Interviewer: What is the target, and where is its site?

Designer: It is a DUF7683 domain-containing protein from Chryseobacterium. The site spans strands and loops rich in acidic and aromatic residues. Every structure and binding outcome here is computed, not measured.

Interviewer: The target sequence is: MKIVRVIEEFRKEDDYLVKEYILNIDPEKILATLDDLILSDDDYPDEIYDSYFLSKSQLKKLVPFMTEGINPNMDKFIYQLSCYEDNG

The starting binder, a nanobody numbered sequentially, is: QVQLVESGGGLVQAGGSLRLSCVVSGSYSSPDKEGWYRQAPGKQRELVAAIYRRGLTRYVDSVKGRFTISKDNAKKTVYLQMNSLKPEDTADYFCNLKNLLLGLGDVWGQGTQVTVSS

Predicted complex (target, then binder):
Amino acid sequence: MKIVRVIEEFRKEDDYLVKEYILNIDPEKILATLDDLILSDDDYPDEIYDSYFLSKSQLKKLVPFMTEGINPNMDKFIYQLSCYEDNG
Amino acid sequence: QVQLVESGGGLVQAGGSLRLSCVVSGSYSSPDKEGWYRQAPGKQRELVAAIYRRGLTRYVDSVKGRFTISKDNAKKTVYLQMNSLKPEDTADYFCNLKNLLLGLGDVWGQGTQVTVSS
Repeated sequence: MKIVRVIEEFRKEDDYLVKEYILNIDPEKILATLDDLILSDDDYPDEIYDSYFLSKSQLKKLVPFMTEGINPNMDKFIYQLSCYEDNG
Repeated sequence: QVQLVESGGGLVQAGGSLRLSCVVSGSYSSPDKEGWYRQAPGKQRELVAAIYRRGLTRYVDSVKGRFTISKDNAKKTVYLQMNSLKPEDTADYFCNLKNLLLGLGDVWGQGTQVTVSS
């Protein structure tokens, strides 16, 4: 089982998922990097499967772990930390 | 308004099976997470199973291999197939969903009782 971590970019106008940005990061590093992230009660620190809104500051902290660059536009888009399972 | 209505609970003998359903009414986009939780008398509510928007599933260890969560997006319904039931599975079972884009942090159903007799 492989968990793919992503930043999801949603258009504010209609909540359409426009793009995903792949992150090369694990749960320990997520928590170390986003020290202001508050996990849901049932989301374990070694999993982090829930979705979380990302602030502009949080996005900037994640740039070193991204496989491609991001130019955030917080006026037009909402960004979420999320994941999915890659079964190949 | 979004409402969750559970059904399918009841009394069953140990070793038996039940299928719980959770119907979502009202307007919604695809939720980030849908789950089944349970609460036995005198205990805290615990996650039983969750299914995420992209199909990832998660189970508490005590139900792995016995319970299966699934969803039918066309029917706006989340299922929990419960096989090989044990007396310790006896609890009130609650459906839950989260949808951050709609501002829905946690939406809960009213619950359906499952009682497993030995």

The first trial is Y52I+L56F, in the binder's CDR2 loop. Y52 touches target Y49 and hydrogen-bonds to D50; L56 meets target I3, Y49 and E85. Is binding enhanced?

Designer: No, predicted binding is greatly diminished. No reliable pose emerges to explain why.

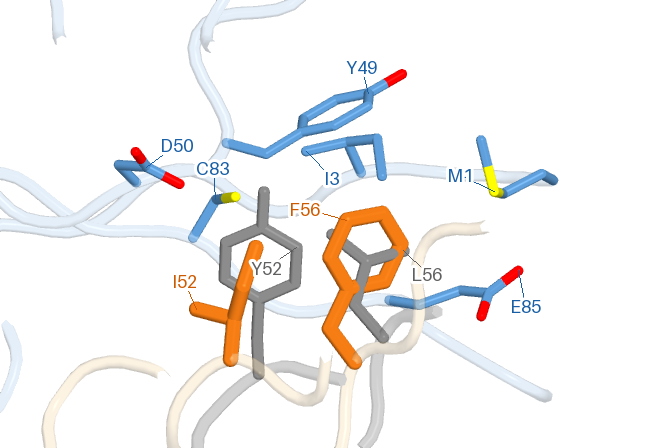
Y52I+L56F near target I3, Y49 and D50, with old side chains gray, new ones orange and target residues blue. Here and below, any dashes link polar atoms that lie close in one sampled model; only those that persist from model to model count as bonds in the text.

Interviewer: Binder Y52 contacts target Y49 and D50, R53 pairs with target E8, R58 with target E47, and CDR3's L101 touches target F10, D15 and I78. Does Y52R+R53K+R58K+L101Q improve complementarity?

Designer: No, modelled binding worsens. The new basic residues all find acidic partners, but Q101 leaves target I78 and D15, and binder K98 loses target D50. Those losses may outweigh the gains.

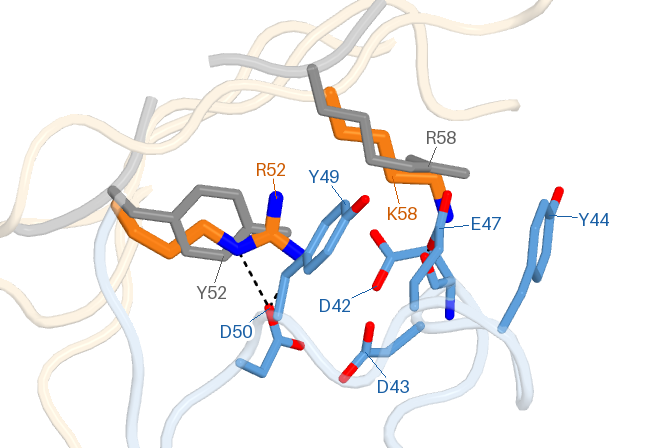
Y52R+R58K near target D43, E47, Y49 and D50.

Interviewer: In CDR3, L100 rests on target S51, Y52 and F53, while L102 grazes target D15. How would binding shift with L100F+L102D?

Designer: It would probably strengthen, making this the running best. F100 lies against target D50 and S51, and its backbone hydrogen-bonds to target Q80, perhaps seating the loop better. D102 makes no lasting contact.

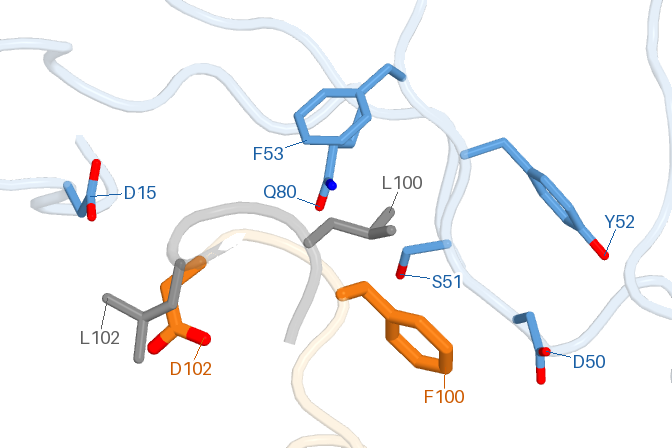
L100F+L102D near target D15, D50, S51 and Q80.

Interviewer: Consider N99F, at a CDR3 position without a stable target partner. Does it raise, lower or preserve binding?

Designer: It sharply lowers predicted binding. F99 finds no partner either, and binder F100 loses target D50 and Q80, suggesting the loop shifts.

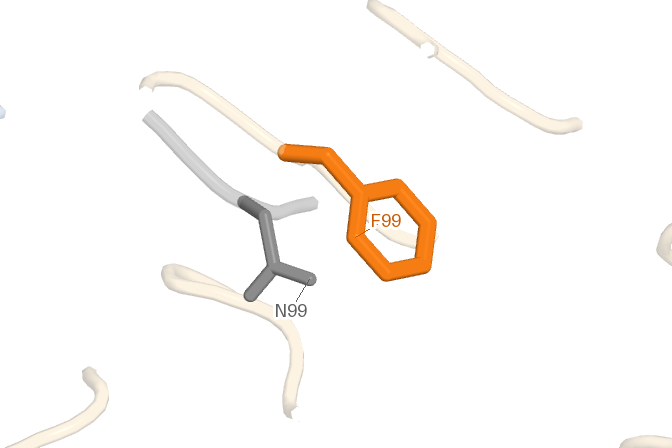
N99F, with no target residue close enough to draw.

Interviewer: Binder F100 engages target D50, S51 and Q80. Is binding enhanced by the reversal, F100L?

Designer: No, it is predicted to be much diminished. Leucine returns to target S51, Y52 and F53 without the backbone bond to Q80, which may matter in this setting.

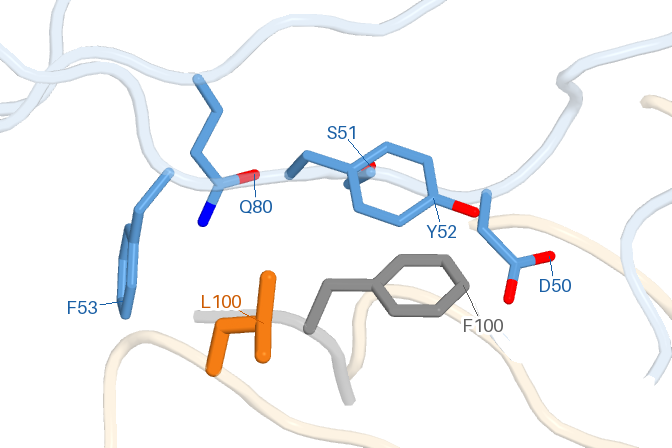
F100L near target S51, Y52, F53 and Q80.

Interviewer: CDR1's S30 has no firm contact, and binder R58 pairs with target D43 and E47. F100 and L101 both reach target Q80, with L101 also on F10, D15 and I78. Does S30I+R58N+F100L+L101R improve the fit?

Designer: Yes, computed binding improves, and this becomes the running best. R101 keeps leucine's packing, adding a salt bridge to target D15 and a hydrogen bond to Q80. N58 hydrogen-bonds to target E47, L100 covers target S51, Y52, F53 and Q80, and I30 stays unengaged. Arginine plausibly helps, though this trial cannot separate the mutations.

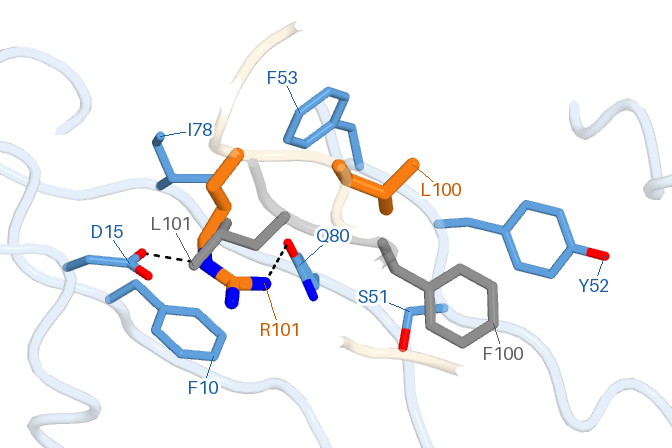
F100L+L101R near target F10, D15, F53 and Q80.

Interviewer: Binder D32, in CDR1, hydrogen-bonds to target Q80, and binder Y52 to target D50. R54 pairs with target E20, and L100 covers target Y52 and F53. How would binding shift with D32N+Y52L+R54P+L100I?

Designer: It would likely weaken greatly. The pose is too uncertain to identify a cause.

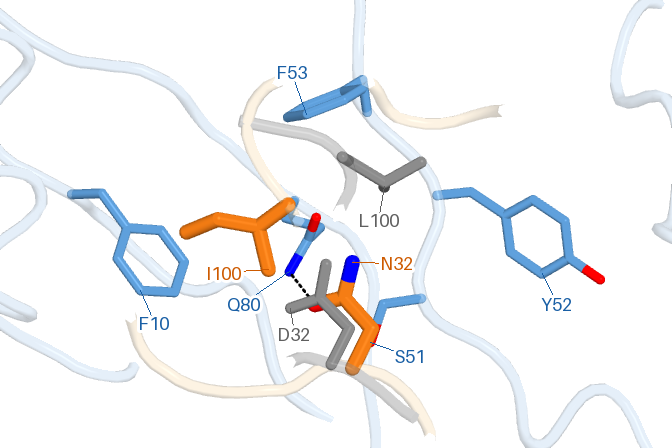
D32N+L100I near target S51, Y52, F53 and Q80.

Interviewer: Consider L100E+R101K, replacing the leucine on target S51, Y52, F53 and Q80 and the arginine bonded to target D15 and Q80. What happens to binding?

Designer: It falls steeply in the prediction. E100 touches only target F53, and K101 only target F10. Glutamate probably suits this acidic surface poorly, and lysine keeps arginine's charge without reproducing its bonds.

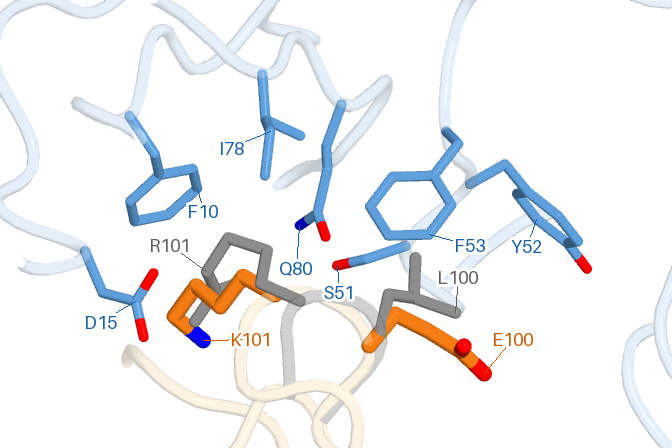
L100E+R101K near target F10, D15, F53 and Q80.

Interviewer: Binder R101 also lies along target F10 and I78. Is binding enhanced by R101Y?

Designer: No, modelled binding is greatly diminished. Tyrosine keeps much of the packing, and its backbone bonds to target Q80, but the salt bridge to D15 disappears, a likely cause.

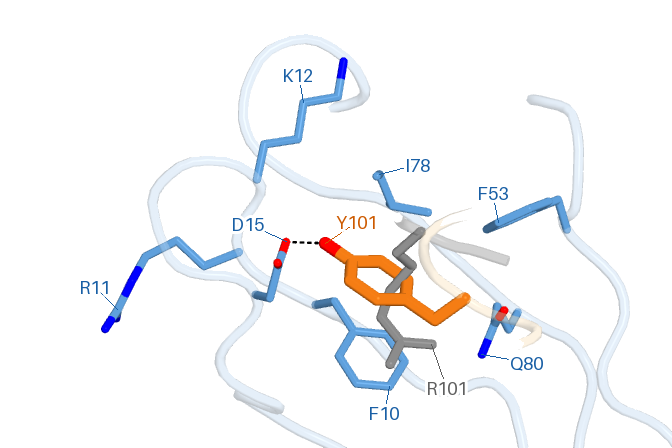
R101Y near target F10, D15, I78 and Q80.

Interviewer: Binder D32 and L100 contact target S51 and Q80, binder Y52 meets target Y49 and D50, and R54 meets target E20 and Y84. Does D32E+Y52P+R54K+L100F improve complementarity?

Designer: No, predicted binding worsens greatly, with no dependable pose. Proline might distort CDR2, but no mutation can be singled out.

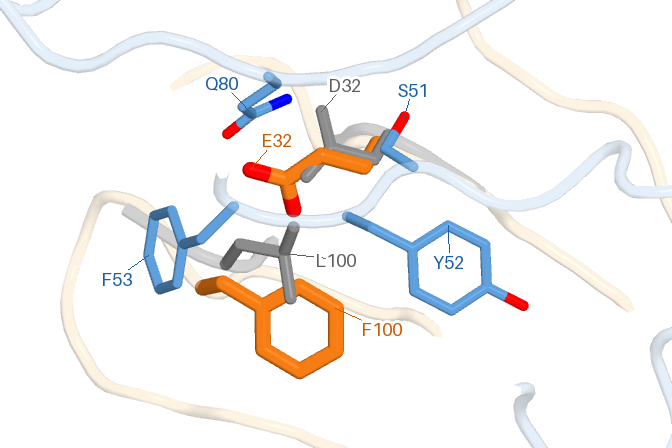
D32E+L100F, laid onto the earlier design's pose, near target S51, Y52, F53 and Q80.

Interviewer: How would binding shift with R101M, removing the arginine that bonds to target D15 and Q80?

Designer: It would likely weaken sharply. Methionine still touches target F10, D15 and I78 but makes neither bond, and binder D32 loses its contacts. A long, flexible side chain seems insufficient without arginine's charged tip.

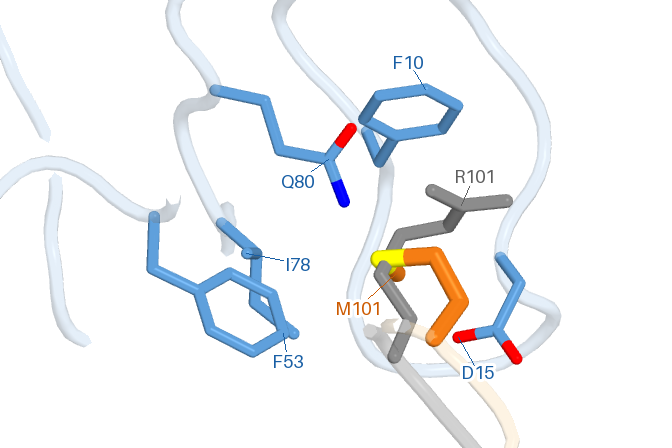
R101M near target F10, D15, I78 and Q80.

Interviewer: Consider Y52F+L56R. Binder Y52 hydrogen-bonds to target D50, and L56 sits against target I3, Y49 and E85. Does binding rise, fall or hold?

Designer: It is predicted to fall a long way, although R56 gains a salt bridge to target E85. F52 lacks the hydroxyl that bonds to D50, and arginine may sit poorly beside hydrophobic target I3. Either could contribute.

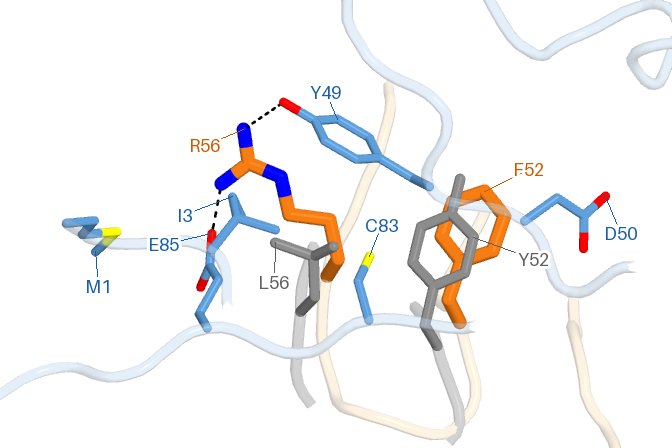
Y52F+L56R near target I3, Y49, D50 and E85.

Interviewer: Is binding enhanced by L56F alone, at that same patch of target I3, Y49 and E85?

Designer: No, computed binding is diminished. The ring keeps those partners, but binder N58 loses its bond to target E47, and binder R54 its packing against target E20. Extra bulk may displace the loop.

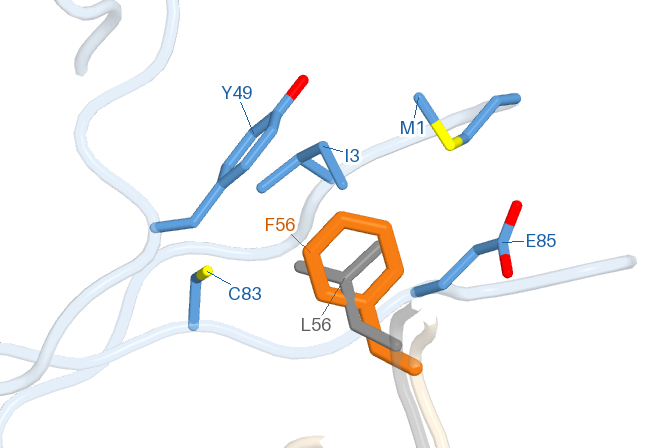
L56F near target I3, Y49 and E85.

Interviewer: Binder S29, D32 and N58 hydrogen-bond to target D15, Q80 and E47 respectively, and L100 covers target Y52 and F53. Does S29A+D32R+N58K+L100Y improve the fit?

Designer: No, expected binding is far worse. A29 disengages, and Y100 moves to target F10 and D15. K58 pairs with target E47 and R32 with target D50, but binder K33 and Y52 lose their bonds to D50. The new pairings appear to come with a disruptive rearrangement.

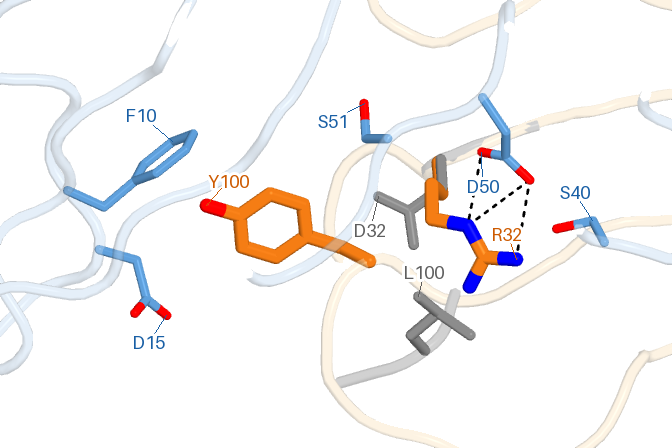
D32R+L100Y near target F10, D15 and D50, with the old binder laid onto the new pose.

Interviewer: Binder N99 now just brushes target D15. How would binding shift with N99F on this running best?

Designer: It would probably strengthen, and the mutation is carried forward. F99 has no persistent target contact. Binder R54 gains a salt bridge to target E8, and binder D32 escapes E8's like charge, though binder Y52 loses its bond to target D50. The benefit seems indirect and dependent on the surrounding sequence.

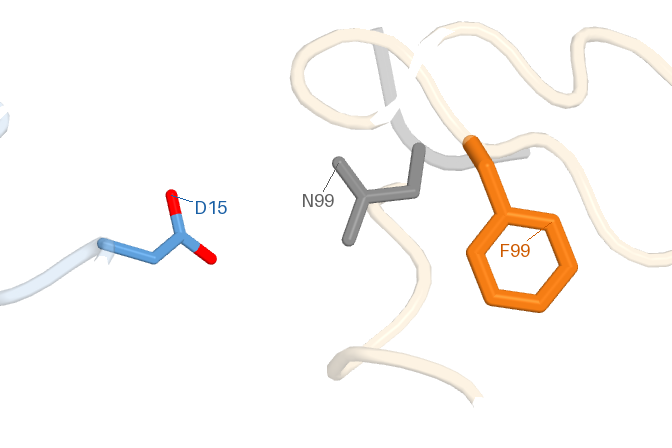
N99F near target D15.

Interviewer: Consider L56V, shortening the leucine on target I3 and Y49. Does it raise, lower or preserve binding?

Designer: It lowers predicted binding. Valine meets target Y49 and Y84 but misses I3, and binder K33 loses target D50. With phenylalanine also faring worse, leucine's size and shape appear to fit best.

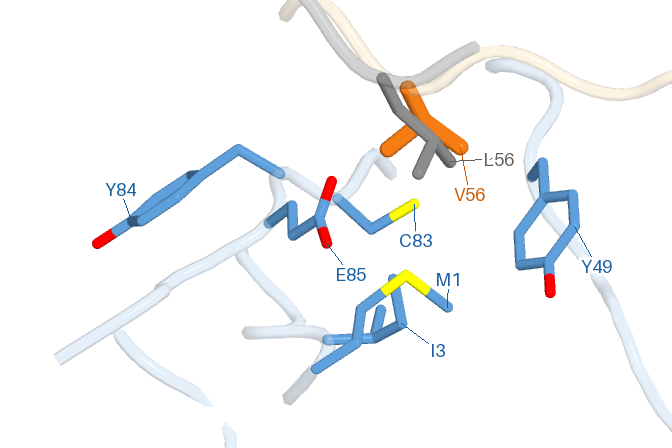
L56V near target I3, Y49 and Y84.

Interviewer: Binder S29 grazes target D15, I30 is unengaged, N58 bonds to target E47, and R101 to target D15 and Q80. Is binding enhanced by S29G+I30L+N58R+R101L?

Designer: No, modelled binding is greatly diminished. G29 and L30 have no steady partners, R58 pairs with target E47, and L101 merely rests against target F10 and Q80. Losing arginine's bonds at 101 is a plausible cause, consistent with the single mutations there.

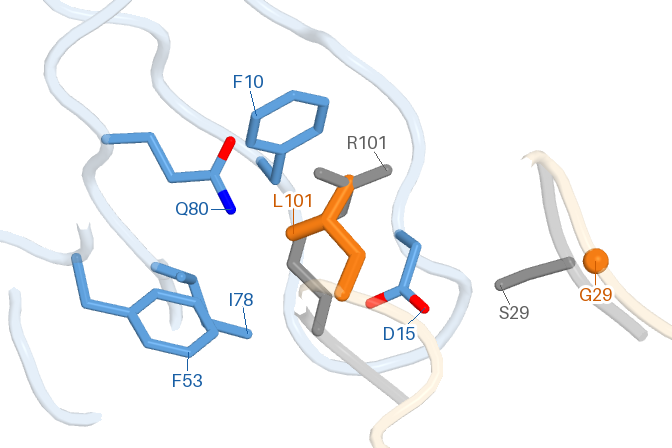
S29G+R101L near target F10, D15, I78 and Q80.

Interviewer: Which design is best overall?

Designer: The one carrying S30I+R58N+N99F+L101R+L102D, predicted to bind far better than the start, with a confidently modelled interface.

Its sequence is: QVQLVESGGGLVQAGGSLRLSCVVSGSYSIPDKEGWYRQAPGKQRELVAAIYRRGLTNYVDSVKGRFTISKDNAKKTVYLQMNSLKPEDTADYFCNLKFLRDGLGDVWGQGTQVTVSS

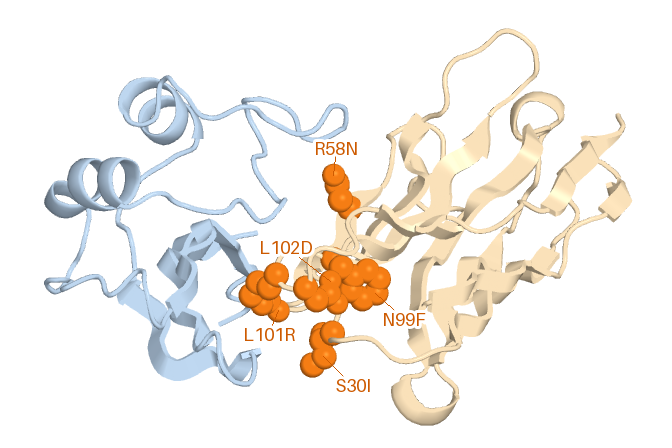
The final complex, with the target pale blue, the binder pale orange and side chains that differ from the start as orange spheres.

Interviewer: What does this target want from a binder?

Designer: The predictions favor well-placed positive charges alongside moderately sized hydrophobic side chains. The clearest case is binder R101, which lies along target F10 and I78 while bonding to D15 and Q80. Binder K33 and K98 pair with target D50, and binder R53 and R54 with target E8.

On the binder, leucine at 56 suits target I3 and Y49, tyrosine at 52 covers target Y49 and D50, and polar N58 bonds to target E47. Leucine at 100 fits target Y52 and F53, although phenylalanine is favored in an earlier setting. F99 likewise helps only in the later sequence.

The predictions argue against replacing R101 or resizing L56. Every variant replacing binder Y52 also fares worse, though always alongside other mutations. Above all, they caution against adding salt bridges at the expense of existing contacts, even on a surface this acidic.